# Designing a Minibinder Against a DUF427 Protein

The target was a DUF427 domain-containing protein, and the sequence used may represent just one domain of it.

Target sequence: MPVAKYKGVVLADSKVTEKVEGNHYFPPESVNMEYFRDSDTVTVCPWKGKGSYYDIVLEDSTLKDGAWYYPQPKPAASNIKGYLAFDTRGGVEITD

Its binding site consisted mostly of loops, which presented a mixture of nonpolar, aromatic and charged side chains. The binder was an 88-residue miniprotein.

Starting binder: GLNLNFEATDTSQKKEGGKWKAVIETPEGEISASGFDTKKEAINKAADIVEEMMYEFMKKVKKKYPDISLEDIEKMIIVKHKKKKPPP

Predicted structure:
């Protein structure tokens, strides 16, 4: 069961995720949105489309661009529309 | 093998004279667009320009390799970052 944590805080918890290019994509209903703030970062993937980002904000810590999602994915990524993936290199821990 | 490196992906925003400027760094130099009232408009413009450049790149690949579907070309592109960033 995939669980995403940052500094001991559960960010997302779902029995079902989509794995794409080695990242778990969590359904939006499984995400604790209170820890996320809109980021102005946007990147472009050739086959997934425009990626949008959140900062992960705890009381004592912020991980800039710690989560990303595709609000309007290209067709090949339609299965992860609105799903969140997390920056494991930046310190988000995924346990399964 | 086939090398499909796309290298126009590092973007930034600058405030100049009370307006925002979108900047895209490419191997051939800087591309920019100016005159935006907000940073968000400049960010979105930069993303649009990159997307357009990716499409033009894919069209050139398709012309050179007509038997490969555009759908497959999209998945074969390697997006190169000039500065190290976490991939999405």
């Amino acid at each position: 069961m995939p669980v995403a944590k940052y500094k001991g805080v559960v960010l997302a918890d779902s029995k079902v995720t989509e794995k794409v290019e080695g990242n778990h994509y969590f359904p939006p209903e499984s995400v604790n949105m209170e820890y996320f703030r809109d980021s102005d970062t946007v990147t472009v993937c050739p086959w997934k489309g425009k990626g949008s980002y959140y900062d992960i904000v705890l009381e004592d810590s912020t991980l800039k661009d710690g989560a990303w999602y595709y609000p309007q994915p290209k067709p090949a990524a339609s299965n992860i529309k609105g799903y969140l993936a997390f920056d494991t290199r930046g310190g988000v821990e995924i346990t399964d | 093998g086939l090398n499909l490196n796309f290298e126009a992906t590092d973007t930034s925003q600058k405030k100049e004279g009370g307006k925002w400027k979108a900047v895209i760094e490419t191997p051939e130099g800087e591309i920019s667009a100016s005159g935006f009232d907000t940073k968000k408009e400049a960010i979105n413009k930069a993303a649009d320009i990159v997307e357009e450049m990716m499409y033009e790149f894919m069209k050139k690949v398709k012309k050179k390799y007509p038997d490969i579907s555009l759908e497959d070309i999209e998945k074969m592109i390697i997006v190169k970052h000039k500065k190290k960033k976490p991939p999405p």

Every structure and outcome described here was computed, and none was measured in a laboratory.

At the start, the binder's helix 1 lay against target Val42, Val44 and Pro46 and formed salt bridges with target Asp40 and Lys50. Helix 2 met target Trp47, and the C-terminal tail reached target Trp68. Each trial applied one or more swaps to the running best, the most favorably predicted binder up to that point.

## 1. Leu70Phe

With Leu70Phe, the binder's predicted affinity for the target rose, and the variant became the running best. Neither the old leucine nor the new phenylalanine, in helix 2, kept up any contact with the target. The ring offered more nonpolar surface, but the contacts in this pose did not explain the gain.

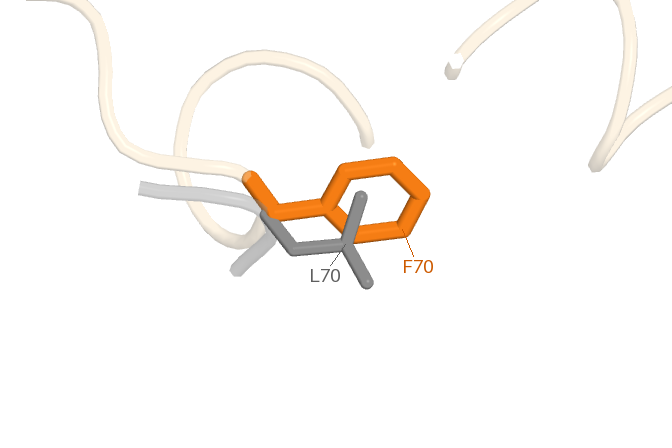
Leu70Phe is shown with the old side chain gray and the new one orange; target residues, blue in the close-ups, are too distant to appear here. Dashes in these pictures mark polar contacts in a single prediction; the text goes by what most predictions agree on, which may be fewer bonds.

## 2. Val50Leu

With Val50Leu, the binder was predicted to grip the target far worse, and the swap was dropped. Val50, in helix 1, had rested against target Val44, whereas the variant could not be placed reliably on the target. The longer leucine may have been hard to accommodate in this particular binding arrangement.

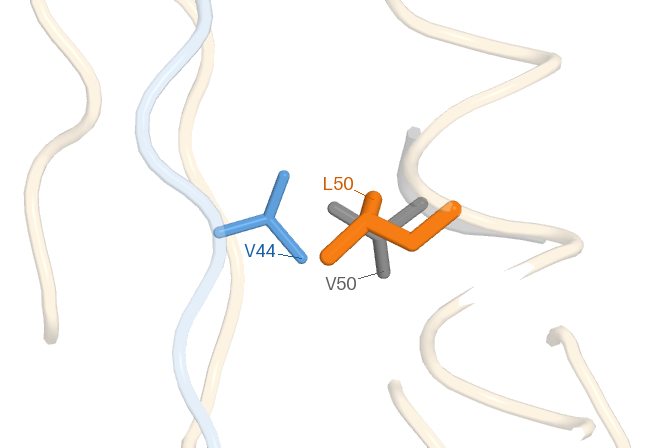
Val50Leu is shown beside target Val44.

## 3. Lys39Pro + Val50Asn + Pro88Ala

Predicted affinity for the Lys39Pro + Val50Asn + Pro88Ala variant went down sharply, and no dependable pose emerged. In helix 1, Lys39 had paired with target Asp40, and Val50 had touched target Val44. In the tail, Pro88 had met target Trp68 and Tyr70 and made a backbone hydrogen bond to target Lys48. Proline can disrupt a helix and asparagine is a poor partner for valine, but no single swap could be blamed. All were discarded.

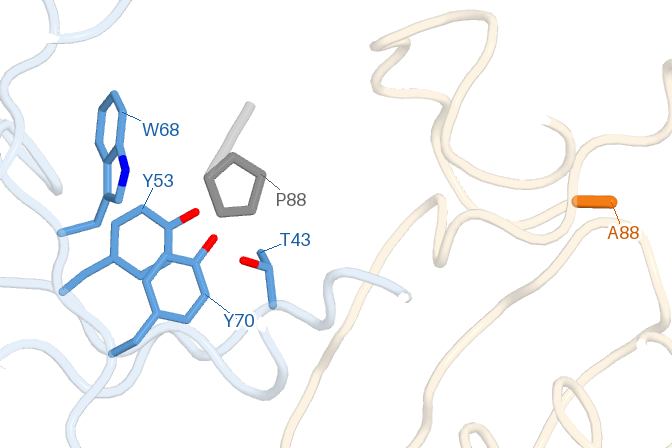
Pro88Ala is shown with target Thr43, Tyr53, Trp68 and Tyr70, the variant overlaid on the earlier pose.

## 4. Pro88Asp

The Pro88Asp variant was predicted to bind on par with the running best and was not adopted. Aspartate gave up the terminal proline's contacts with target Lys48, Trp68 and Tyr70 and formed no lasting replacements. Those contacts therefore seemed to contribute little.

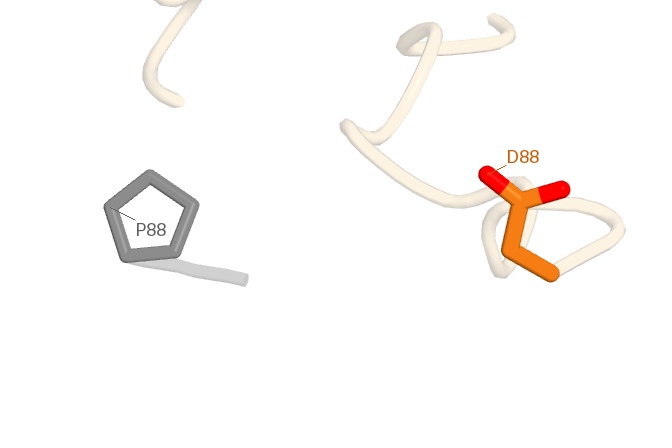
Pro88Asp is shown with the old binder overlaid on the new pose and no target residue in range.

## 5. Val50Ile + Glu51Arg + Met58Leu

With Val50Ile + Glu51Arg + Met58Leu, computed affinity fell steeply, and the running best stood. Along helix 1, Val50 and Glu51 had covered target Val44, while Met58 had leaned on target Pro46. The variant had no trustworthy pose. Reversing a charge at a site rich in lysines was one plausible cause, although either change in nonpolar shape could also have mattered.

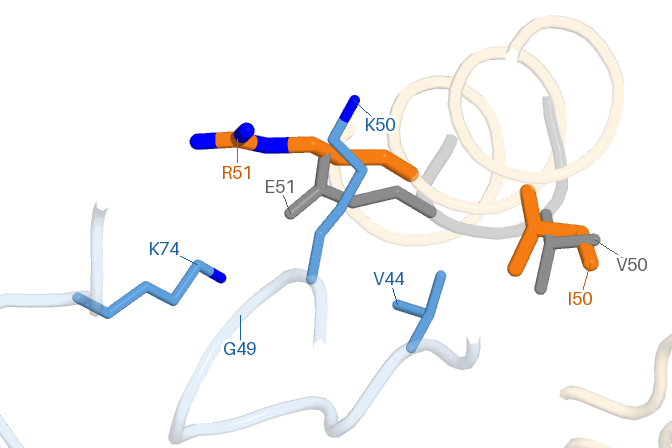
Glu51Arg and Val50Ile are shown with target Val44, Gly49, Lys50 and Lys74.

## 6. Glu51Tyr

With Glu51Tyr, the modelled binder gripped the target far worse, so glutamate stayed. Glu51 had lain against target Val44, and this swap alone left the binder's placement uncertain. The position apparently needed the negative charge, lacked room for an aromatic ring, or both.

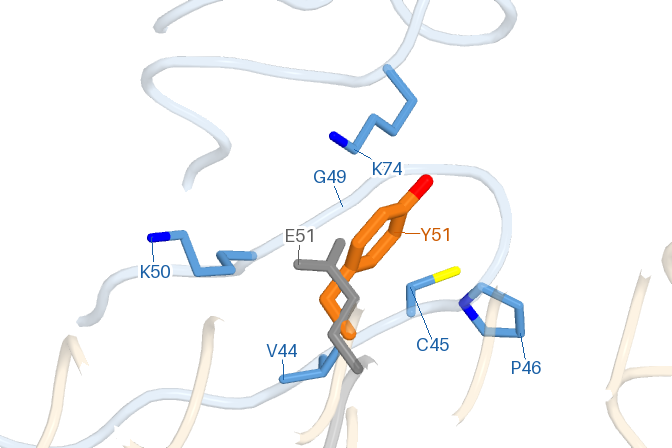
Glu51Tyr is shown among target Val44, Cys45, Pro46, Gly49, Lys50 and Lys74.

## 7. Asp48Val + Glu51Gln + Pro88Arg

Predicted affinity for the Asp48Val + Glu51Gln + Pro88Arg variant dropped a long way, and it was set aside without a credible pose. Binder Asp48, in helix 1, had formed a salt bridge with target Lys50. Binder Glu51 had touched target Val44, and Pro88 had reached target Lys48, Trp68 and Tyr70. Removing two acids and adding a base probably suited the target's lysines poorly, though the individual effects were not separated.

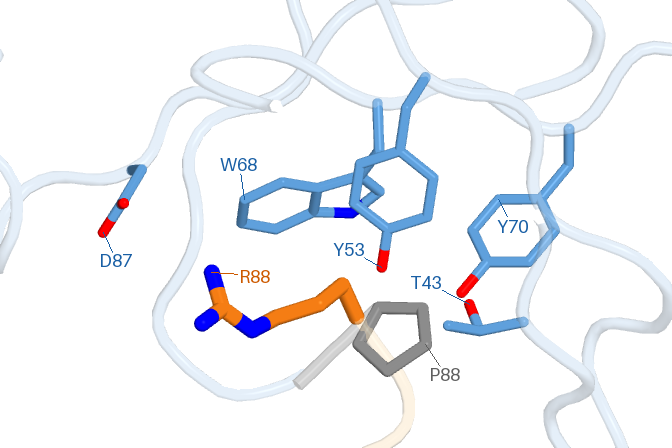
Pro88Arg is shown with target Thr43, Tyr53, Trp68, Tyr70 and Asp87.

## 8. Lys84Phe

The Lys84Phe variant was predicted to bind more tightly than the running best and replaced it. Lys84, in the tail, had held no persistent contact, whereas phenylalanine grazed target Val42, Thr43 and Val44. The pose also shifted: binder Lys40 gained packing and a salt bridge with target Asp40, binder Pro86 met target Cys45, and binder Ile43 left target Val42. Since the ring's own contact was light, the benefit may have come largely from this repositioning.

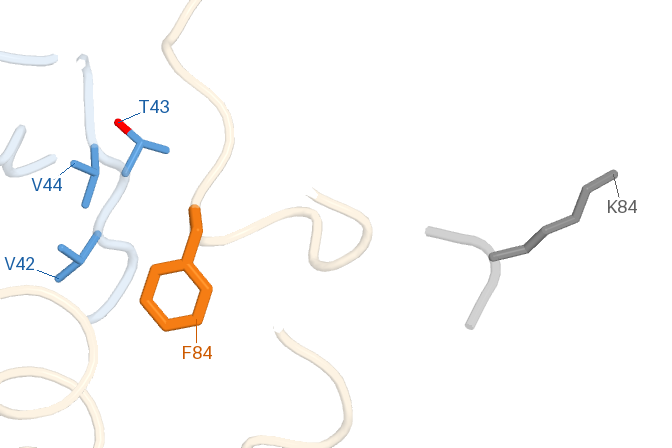
Lys84Phe is shown with target Val42, Thr43 and Val44, the old binder overlaid on the new pose.

## 9. Val50Leu

With Val50Leu on the new running best, predicted affinity stayed about where it was, and valine was retained. Both side chains sat against target Val44. The same swap had been very costly in trial 2, so Phe84 had changed what the binder tolerated, perhaps through the shifted pose. The effect of a swap depended on the design that received it.

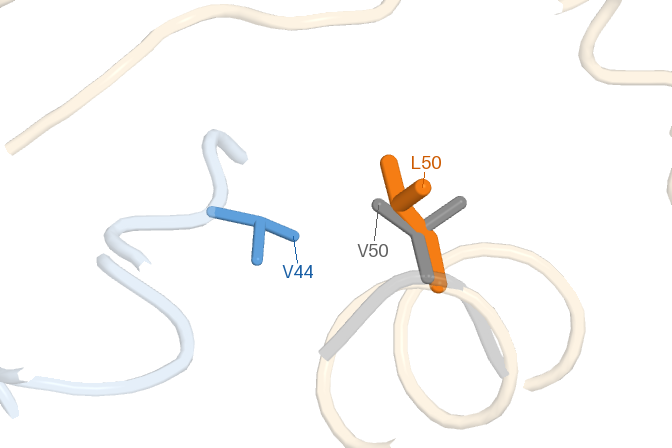
Val50Leu is shown next to target Val44.

## 10. Phe84Ala

With Phe84Ala, the binder was expected to grip the target worse, and phenylalanine was kept. Alanine lost the light contact with target Val42, Thr43 and Val44, and the pose moved. Binder Ile43 returned to target Val42, binder Pro86 left target Cys45, and the salt bridges from binder Lys40 to target Asp40 and binder Glu52 to target Lys74 broke. This suggested that the gain in trial 8 required the large side chain, beyond simply removing lysine's charge.

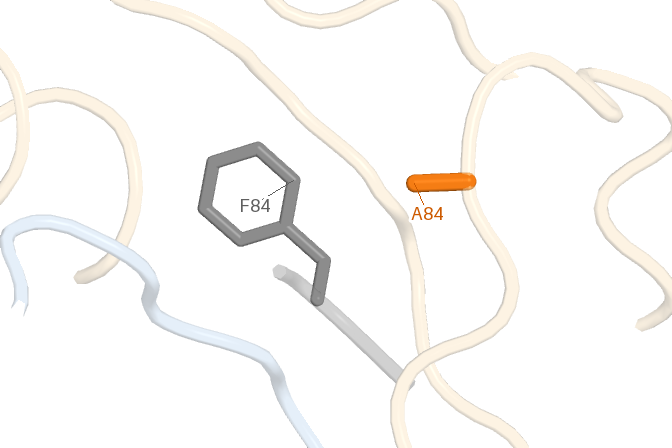
Phe84Ala is shown with the old binder superposed on the new pose and no target residue near enough to draw.

## 11. Glu51Met

Predicted affinity for the Glu51Met variant went down, and the swap was rejected. In the current pose, binder Glu51 touched target Val44, Gly49 and Lys50 and formed a salt bridge with target Lys74. Methionine preserved only the contacts with target Val44 and Lys50. A flexible nonpolar chain could apparently supply some of glutamate's packing but could not replace its carboxylate.

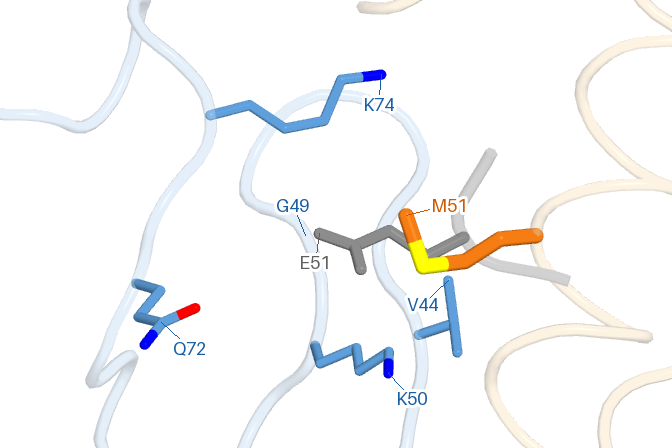
Glu51Met is shown with target Val44, Gly49, Lys50, Gln72 and Lys74.

## 12. Phe70Leu

The Phe70Leu variant was predicted to bind more loosely than the running best, so the reversion was dropped. By this stage binder Phe70 lay against target Trp47 and Ala76, and leucine held neither contact. As the pose shifted, binder Lys39 replaced Lys40 in the salt bridge to target Asp40, binder Ile43 met target Asp40 and Val42, and binder Glu51 lost target Gly49. The ring probably helped orient the whole binder through aromatic packing with the tryptophan.

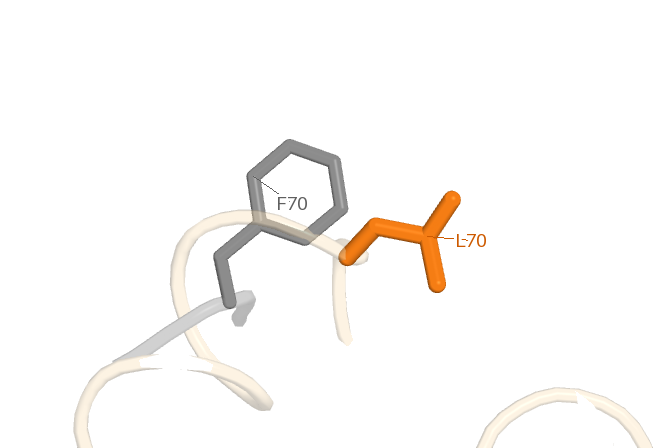
Phe70Leu is shown with the old binder placed on the new pose and no target residue within drawing distance.

## 13. Asp10Glu + Pro27Ser + Val50Leu

With Asp10Glu + Pro27Ser + Val50Leu, computed affinity rose, and all three swaps entered the running best. Binder loop positions 10 and 27 had no sustained target contact before or after, and position 50 stayed on target Val44. Elsewhere, binder Met58, Phe84 and Pro86 gained packing against target Pro46, Val42 and Thr43, respectively. Val50Leu alone had been neutral in trial 9, so one or both loop swaps presumably contributed indirectly, possibly together with the leucine.

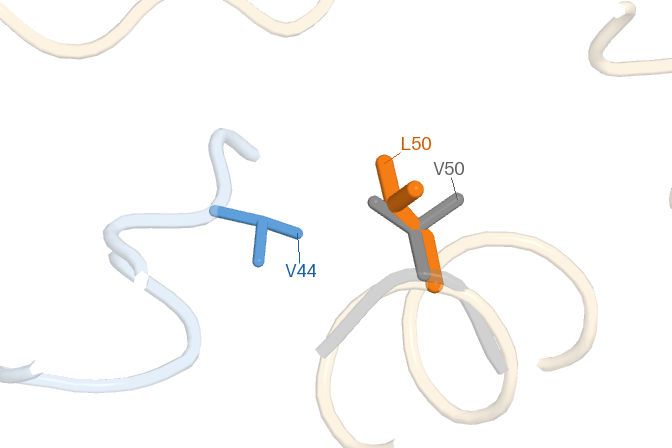
The Val50Leu swap is shown with target Val44.

## 14. Tyr55Arg + Phe70Glu + Lys83Arg

With Tyr55Arg + Phe70Glu + Lys83Arg, the binder's predicted grip was far worse, no reliable pose was found, and the swaps were discarded. Tyr55, in helix 1, had rested on target Lys74 and Pro75, and Phe70 on target Trp47 and Ala76. The tail's Lys83 had only brushed target Val42 and Thr43. Replacing two packed rings with charged groups seemed a likelier cause than the conservative change in the tail, but no swap was tested separately.

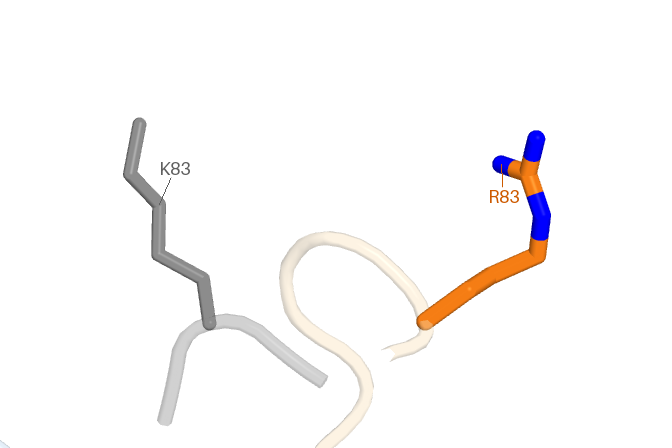
Lys83Arg is shown with the variant overlaid on the earlier pose and no target residue close enough to appear.

## 15. Phe70Tyr

Predicted affinity for the Phe70Tyr variant stayed about the same, and phenylalanine remained. Tyrosine preserved the packing against target Trp47 and Ala76, although binder Phe84 lost target Val42 and binder Pro86 lost target Thr43 and Val44. The shared aromatic ring appeared to be what mattered, with the hydroxyl bringing no net benefit.

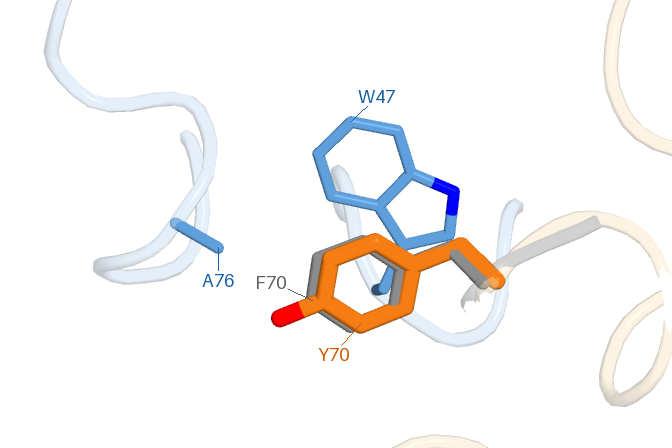
Phe70Tyr is shown with target Trp47 and Ala76.

## 16. Pro87His

The Pro87His variant was predicted to bind about as tightly as the running best and was not carried forward. In the tail, Pro87 had lain against target Tyr53 and Trp68, whereas histidine met target Val44 and Cys45. Binder Pro88 picked up target Trp68, binder Phe84 lost its backbone hydrogen bond with target Val44, and binder Pro86 left target Thr43 and Val44. The tail seemed to exchange one set of contacts for another of similar value.

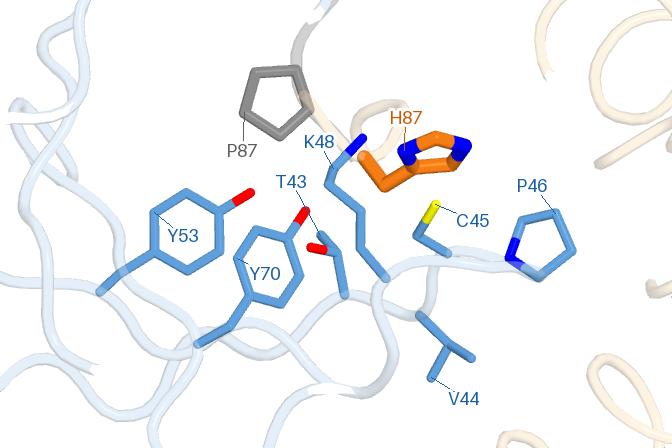
Pro87His is shown among target Thr43, Val44, Cys45, Pro46, Lys48, Tyr53 and Tyr70.

## What the predictions favored

The overall best was the design from trial 13, carrying Asp10Glu + Pro27Ser + Val50Leu + Leu70Phe + Lys84Phe. It was predicted to bind far better than the starting design, with a confidently modelled interface.

Final binder: GLNLNFEATETSQKKEGGKWKAVIETSEGEISASGFDTKKEAINKAADILEEMMYEFMKKVKKKYPDISFEDIEKMIIVKHKKFKPPP

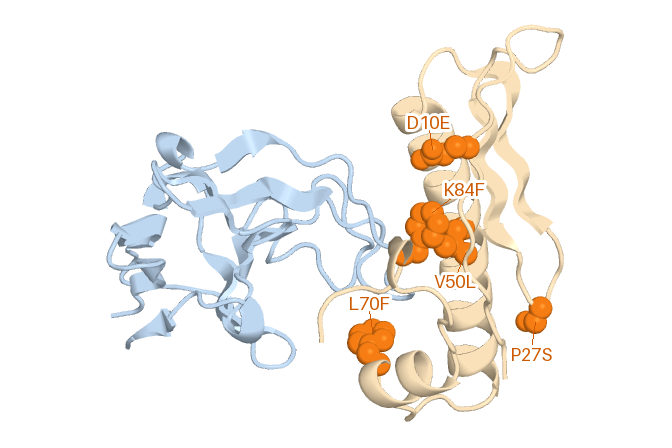
The whole final complex is shown with the target pale blue, the binder pale orange and the side chains that differ from the start as orange spheres.

The predictions favored nonpolar cover for the target loop running from Val42 to Trp47. Binder Leu50, Met54, Met58 and Ile77 supplied it around target Val44 and Pro46, although only position 50 was varied alone. Clearer evidence supported an aromatic ring at binder position 70, either phenylalanine or tyrosine, against target Trp47. Phenylalanine was also favored at binder position 84, where it lay on target Val42 and its backbone hydrogen-bonded to target Val44.

Around this core, the favored design paired opposite charges: binder Glu51 and Glu52 with target Lys74, binder Asp48 with target Lys50, and binder Lys40 with target Asp40. Glu51 was the best supported, since every variant that replaced it fared worse. Binder positions 87 and 88 were more forgiving, each tolerating a single swap.

The predictions argued against removing the acid at binder position 51, giving up the rings at 70 and 84, or enlarging Val50 without Phe84 in place. More tentatively, the combined swaps argued against making helix 1 more positive where it faced the target's lysines.